# Nanobody design against a DUF4314 domain-containing protein

Target, a DUF4314 domain-containing protein: MNKLLSCRYNMDTNRVEARFADGSAVAIDCVAIEDEYGSTPAQRAELDWLLCNRPLEYAQLVLGGEMEHYLSLGCDHGRLED

Starting nanobody, numbered sequentially along the chain: QLQLVESGGGLVQPGGSLRLSCEASGFTLSNDNMGWYRQAPGKQRELVAYINGGGIEFYADSVKGRFTISRDNAKNTVYLQMNSLRPEDTAIYYCAKIEFRGGEILYDYWGKGTPVTVSS

Every structure and binding effect described here was computed rather than measured.

## CDR1, CDR2 and CDR3 at the target surface

The first variant combined N33D with F58S and was predicted to be strongly deleterious. In the starting nanobody, N33 of CDR1 only grazed target L63 and G64, while F58 of CDR2 lay against a hydrophobic patch of target V26, I28, V62 and L63. The variant could not be placed reliably, so the cause may have been the new charge, the polar serine facing that patch, or both.

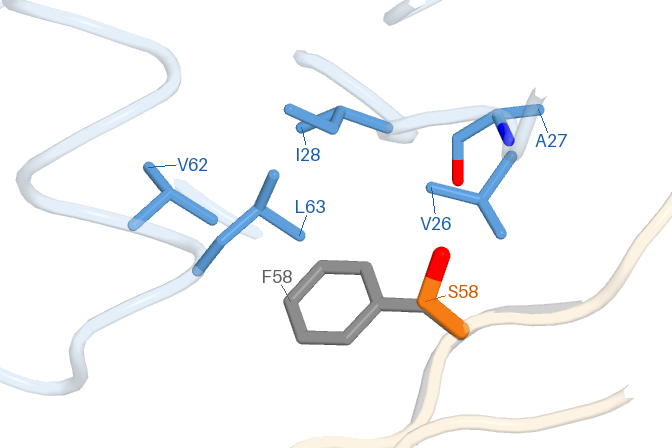
F58S overlaid on the starting pose, with the old side chain gray, the new one orange, and target V26, I28, V62 and L63 blue. The close-ups each come from a single predicted structure, whose polar contacts are dashed; the discussion ignores those that don't recur across predictions.

With I56F and E104M, the nanobody was far less likely to bind, by the model. Its I56 had rested against target E36 and Y37, and its E104, in CDR3, against target M1 and K3. No dependable complex emerged to show whether the bulkier ring or the lost carboxylate mattered more.

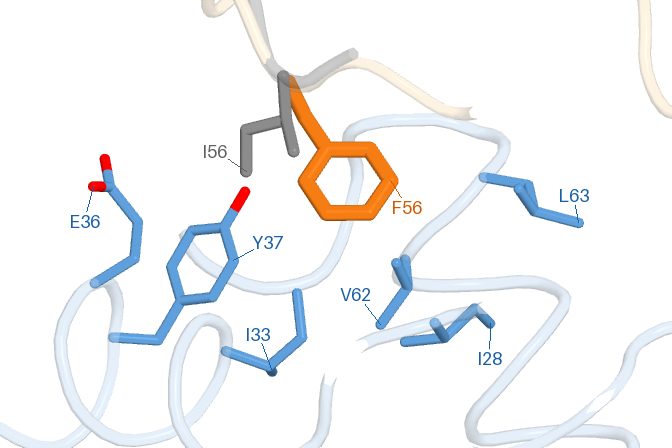
I56F overlaid on the starting pose, near target I33, E36 and Y37.

The replacements N52T and Y107V were also predicted to be strongly deleterious. Binder N52 had hydrogen-bonded to the backbone of target V62 and touched G65, while binder Y107 had hydrogen-bonded to target N2. The shorter, β-branched side chains may have been unable to reach these partners, although the variant's position was too uncertain to confirm it.

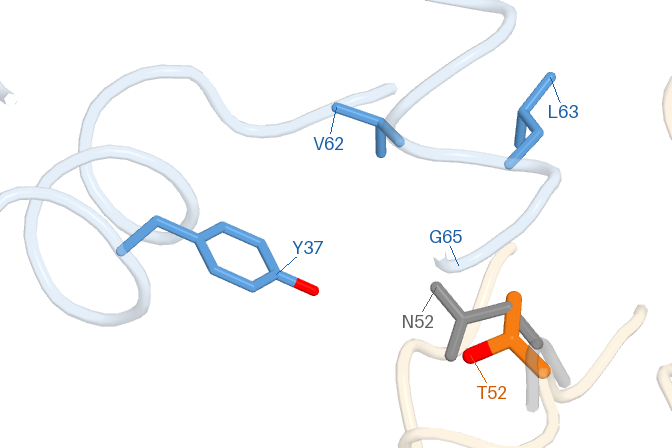
N52T superimposed on the starting pose, beside target V62 and G65.

Pairing Y59I with G103H made binding much less likely in the model, which settled on no clear pose. Both original residues had formed backbone-to-backbone hydrogen bonds, Y59 with target A27 and G103 with target L4. Such bonds can in principle survive a change of side chain, so the contacts did not explain the loss.

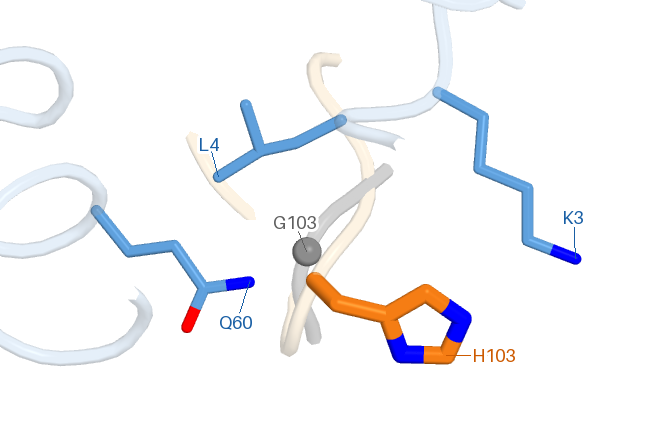
G103H with target K3, L4 and Q60.

A strongly deleterious prediction followed for N33R with G102P. Neither position had offered much contact: binder N33 brushed target L63 and G64, and binder G102 brushed target Q60. Arginine may have been too large for the site, or proline may have denied CDR3 a backbone conformation open to glycine, but there was no trustworthy structure to inspect.

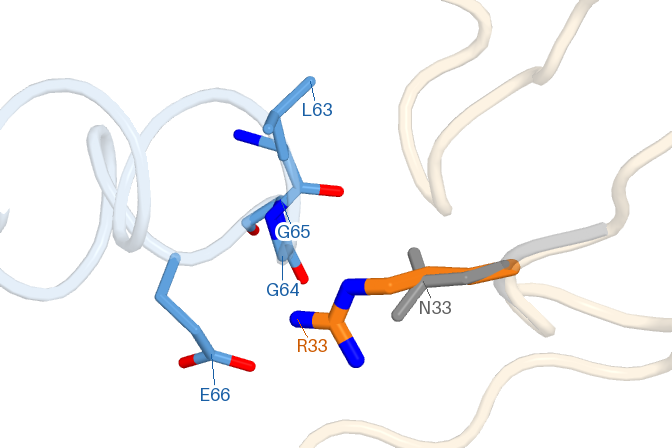
N33R overlaid on the starting pose, near target L63, G64, G65 and E66.

The variant carrying G103Y and I105L was predicted to be strongly beneficial and became the incumbent, the design on which further replacements were made. Both positions kept their backbone hydrogen bonds, to target L4 and N2 respectively. Where glycine had offered no side chain, Y103 now lay against target L4, L56, E57 and Q60. Binder L105 retained the contact with target F20 and added K3.

Elsewhere, framework L47 gained contact with target F20, while binder D61 lost its salt bridge to target R15 and binder E104 parted from target K3. An aromatic ring covering two target leucines was a plausible source of the gain, but the two replacements were not tested separately.

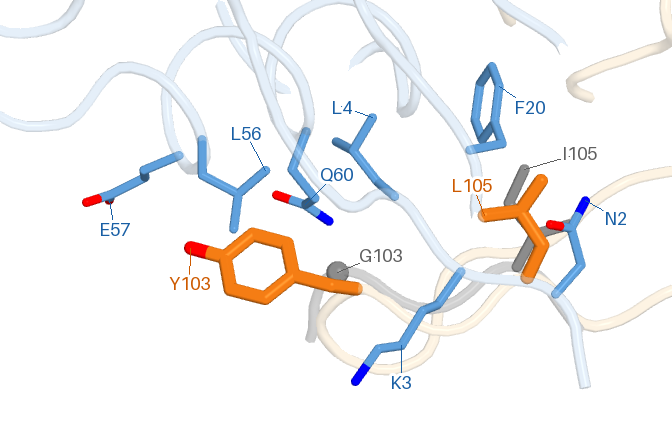
G103Y and I105L among target N2, K3, L4, F20, L56, E57 and Q60.

## The target's helices and N-terminal segment

Together, Y50F and I56Y left the nanobody far less likely to bind than the incumbent, by the model. Binder Y50 had both touched target L63 and hydrogen-bonded to its backbone, and binder I56 had nestled against target I33, E36 and Y37. Phenylalanine lacks the hydroxyl for that bond, and tyrosine may have crowded the helix. Without a reliable pose, neither explanation could be checked.

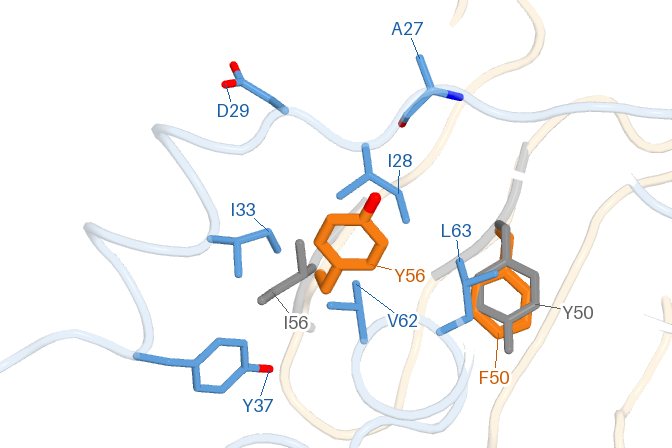
I56Y and Y50F overlaid on the incumbent's pose, with target I33, Y37, V62 and L63.

G54N with E104D was predicted to be neutral, and neither was carried forward from this variant. Binder G54 had lacked a steady partner, whereas N54 hydrogen-bonded to target Y37 and touched G65. The shorter D104 kept the contact with target M1, and binder D61 regained its salt bridge to target R15. New polar contacts can bring little net benefit, perhaps here because they merely replaced interactions with water.

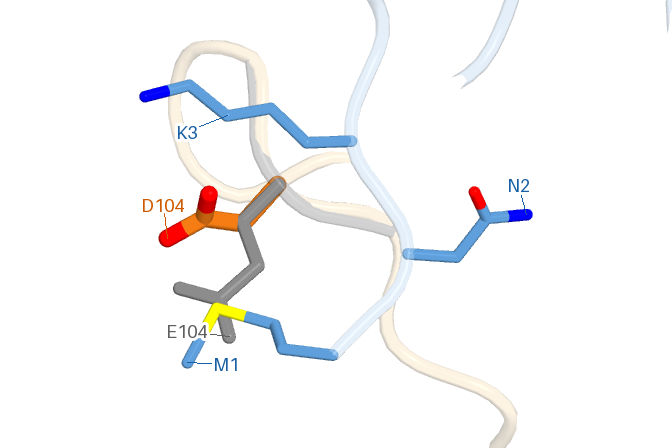
E104D beside target M1, N2 and K3.

Combining Y50F with Y59R was predicted to be strongly deleterious, and no convincing complex formed. The hydroxyl that had bonded to the backbone of target L63 was again absent. However, arginine might also have disturbed the backbone pairing of binder position 59 with target A27, so Y50F alone could not be blamed.

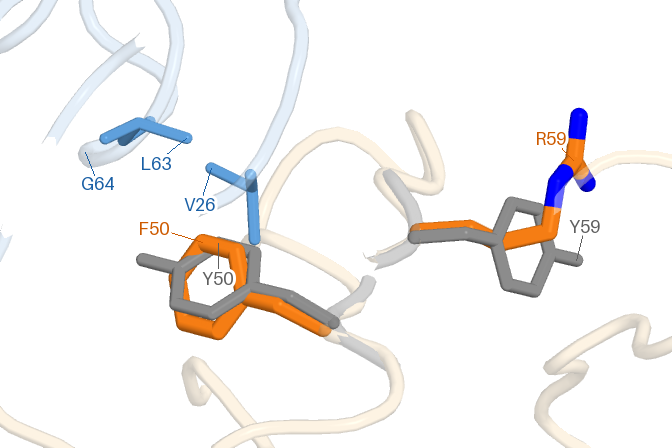
Y50F and Y59R with target V26, L63 and G64.

The model rated F100S with L105Y much less likely to bind. In the incumbent, F100 had covered target L4, Q60, L63 and G64, while L105 had fitted against target K3 and F20. Serine would probably leave the first surface uncovered, and tyrosine might overfill the second site, though the variant's placement remained unresolved.

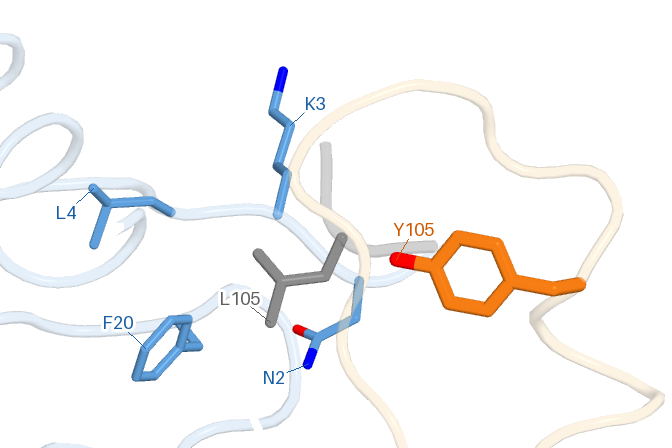
L105Y superimposed on the incumbent's pose, near target N2, K3, L4 and F20.

For Y50F with Y107Q, the prediction was again strongly deleterious. This time the complex could be examined: F50 still touched target L63 but made no hydrogen bond, and Q107 had lost hold of target N2. Binder I56, Y103 and L105 also lost contact with target E36, L4 and K3, respectively. This suggested that one or both of the replaced tyrosines had helped to seat the wider interface.

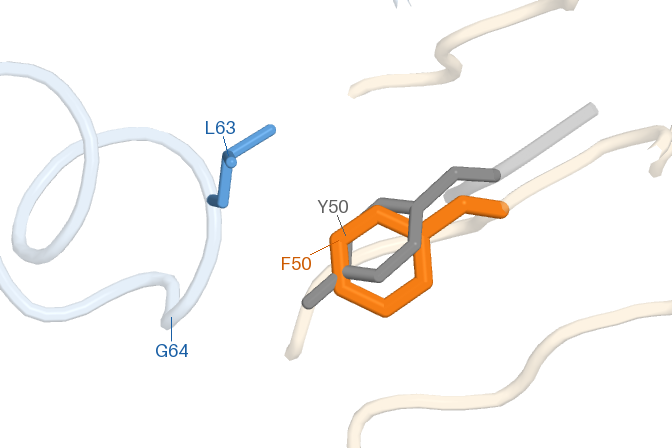
Y50F beside target L63 and G64.

G102T and Y103K together made binding far less likely, by the model. Binder G102 had scarcely met target Q60, but Y103 had spanned target L4, L56, E57 and Q60. Although lysine might seem a good partner for target E57, no credible pose resulted. Its flexible chain may have been a poor substitute for the ring, or threonine may have strained the loop.

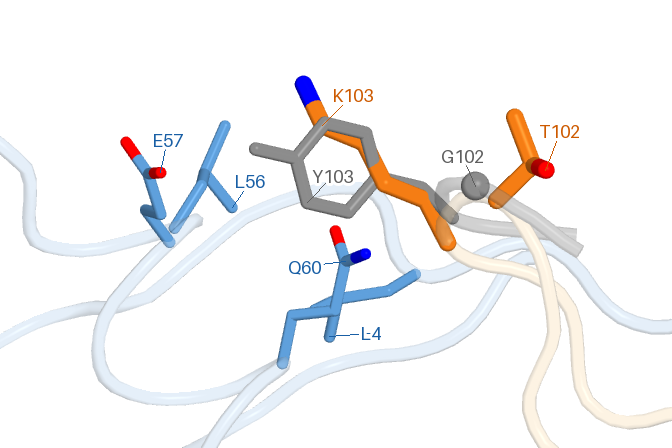
Y103K and G102T with target L4, L56, E57 and Q60.

The next variant, F100I with Y107Q, was predicted to be strongly deleterious. It removed both the ring lying on target L4, Q60, L63 and G64 and the tyrosine bonded to target N2. Isoleucine preserved hydrophobicity without the flat shape, but with no secure pose and Y107Q also present, its own effect was unknown.

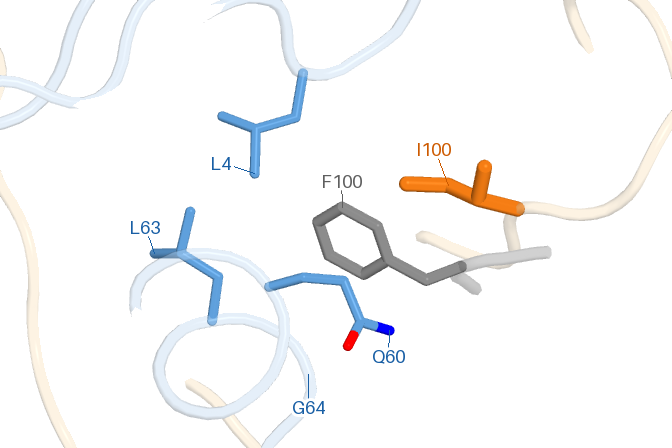
F100I overlaid on the incumbent's pose, among target L4, Q60, L63 and G64.

## The target surface around G65 and N2

A nanobody bearing N52T and E104S was much less likely to bind, according to the model, and had no well-defined position on the target. Binder N52 had bonded to the backbone of target V62, and binder E104 had touched target M1. A second poor result with N52T was consistent with a need for the asparagine amide, although loss of the acidic side chain could also have contributed.

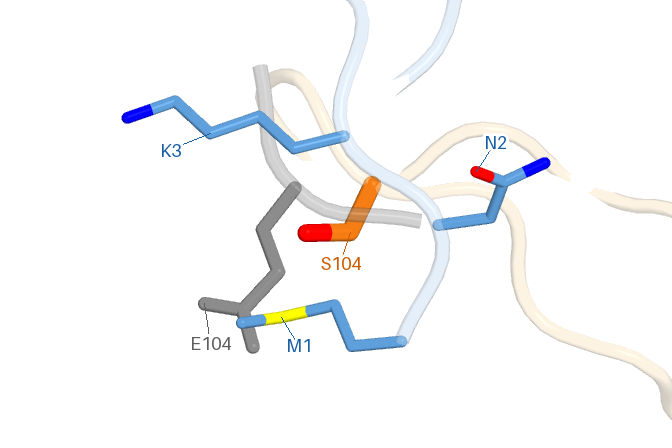
E104S beside target M1, N2 and K3.

G53K with E104D was predicted to be beneficial, and this variant became the incumbent. Binder G53 had made no lasting contact, whereas K53 extended along target G64, G65 and E66 and formed a salt bridge with E66. D104 touched target M1 as glutamate had, and the backbone of binder G102 gained a hydrogen bond to target Q60. Since E104D had earlier belonged to a neutral pair, the complementary charge of lysine was the likelier cause, although G53K was never tested alone.

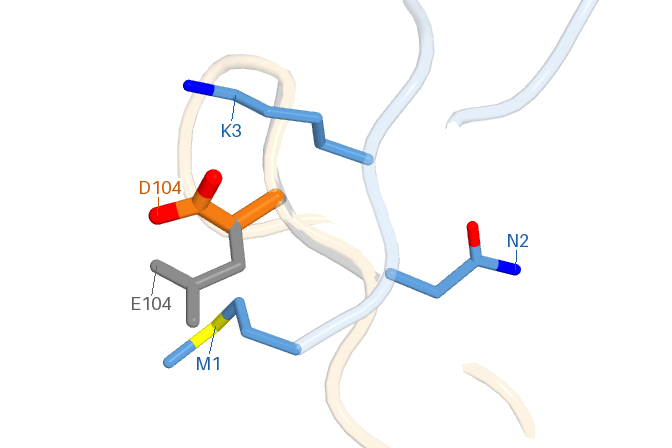
E104D with the target's N-terminal M1, N2 and K3.

Against this incumbent, F58W with Y107F was predicted to be strongly deleterious. W58 met the same target residues as phenylalanine had (V26, I28, V62 and L63), but F107, lacking a hydroxyl, no longer engaged target N2. Framework L47 also lost its backbone hydrogen bond to target S24 and its contacts with target F20 and V26. The larger indole may have wedged the framework away, an effect that could not be separated from that of Y107F.

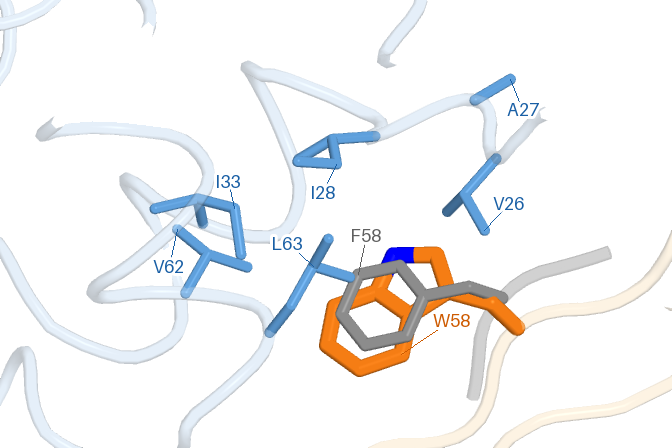
F58W against target V26, I28, V62 and L63.

Introducing N52L and Y107E sharply lowered the modelled likelihood of binding. L52 stayed against target G65 but could not donate the hydrogen bond to target V62, and E107 only skimmed target N2. Binder F100 gained contact with target F20, but binder N33 left target G64, and K53 lost both its contact with target G65 and its salt bridge. The asparagine may therefore have helped to position the neighbouring lysine.

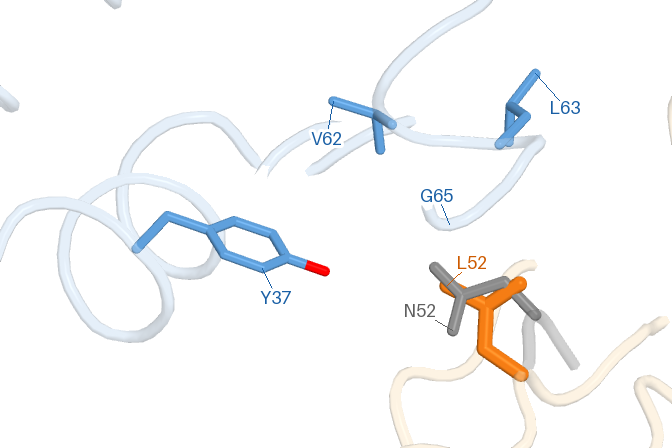
N52L near target Y37, V62, L63 and G65.

K53S with Y103F gave a strongly deleterious prediction. Serine gave up the salt bridge to target E66 and hardly reached G64 and G65. F103 kept its backbone bond to target L4 and its contacts with L56 and E57, but no longer packed against L4 or Q60. Binder F100 and L105 lost contact with target L4 and K3, respectively, and binder Y107 lost its hydrogen bond to target N2. Either replacement could have caused this wider loosening.

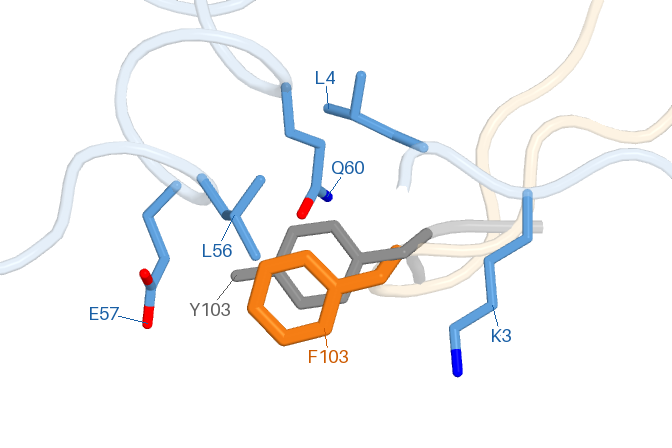
Y103F among target L4, L56, E57 and Q60.

The combination of N33L and F58A was predicted to be neutral, leaving the incumbent in place. L33 touched target G64 as asparagine had, while A58 retained target V26 and I28 but lost V62 and L63. Binder F100 also parted from target Q60.

Other adjustments may have compensated. Binder N52 hydrogen-bonded to target Y37, binder K53 bonded to the backbone of target G65, binder I56 reached target A32, and binder D61 moved clear of the like-charged target E17. In this setting, at least, the ring at position 58 appeared dispensable.

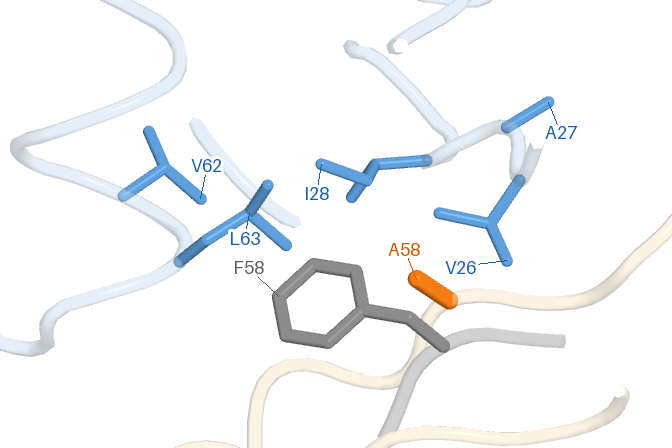
F58A with target V26, I28, V62 and L63.

## The interface as a whole

The best design carried G53K, G103Y, E104D and I105L. By the model, it was far more likely to bind than the starting nanobody, and its interface was predicted with confidence.

Final sequence: QLQLVESGGGLVQPGGSLRLSCEASGFTLSNDNMGWYRQAPGKQRELVAYINKGGIEFYADSVKGRFTISRDNAKNTVYLQMNSLRPEDTAIYYCAKIEFRGYDLLYDYWGKGTPVTVSS

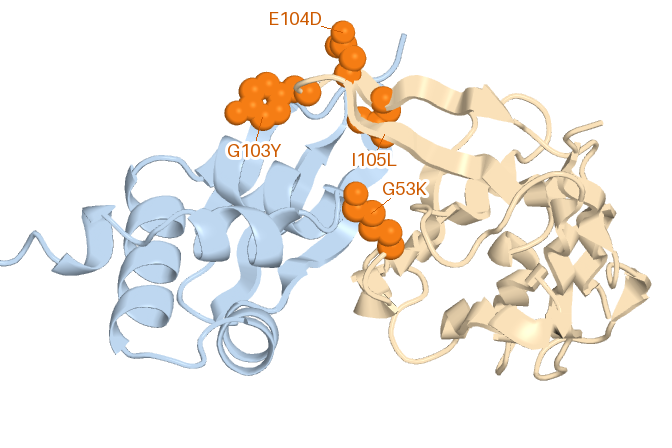
The final complex, with the target pale blue, the binder pale orange, and the side chains from G53K, G103Y, E104D and I105L as orange spheres.

Because replacements always came in pairs, the preferences at single positions remained inferences. In CDR3, the predictions favored backbone pairing with target N2 and L4, supported by phenylalanine at 100, tyrosine at 103 across target L4 and the adjacent helix, and leucine at 105 against target F20. They also favored tyrosine at 107 for its bond to target N2, while either acidic residue served at 104.

In CDR2, the predictions favored the hydrogen-bond donors Y50 and N52 facing the backbone of target L63 and V62, lysine at 53 within reach of target E66, and isoleucine at 56. Position 58 accepted the nonpolar phenylalanine or, alongside N33L, alanine, whereas variants containing serine or tryptophan there fared poorly.

The changes to avoid, on these predictions, were removing the hydroxyls at binder positions 50, 103 and 107, the amide at 52 or the ring at 100, placing a charge at 33 or an aromatic ring at 56, and replacing Y59 or G102.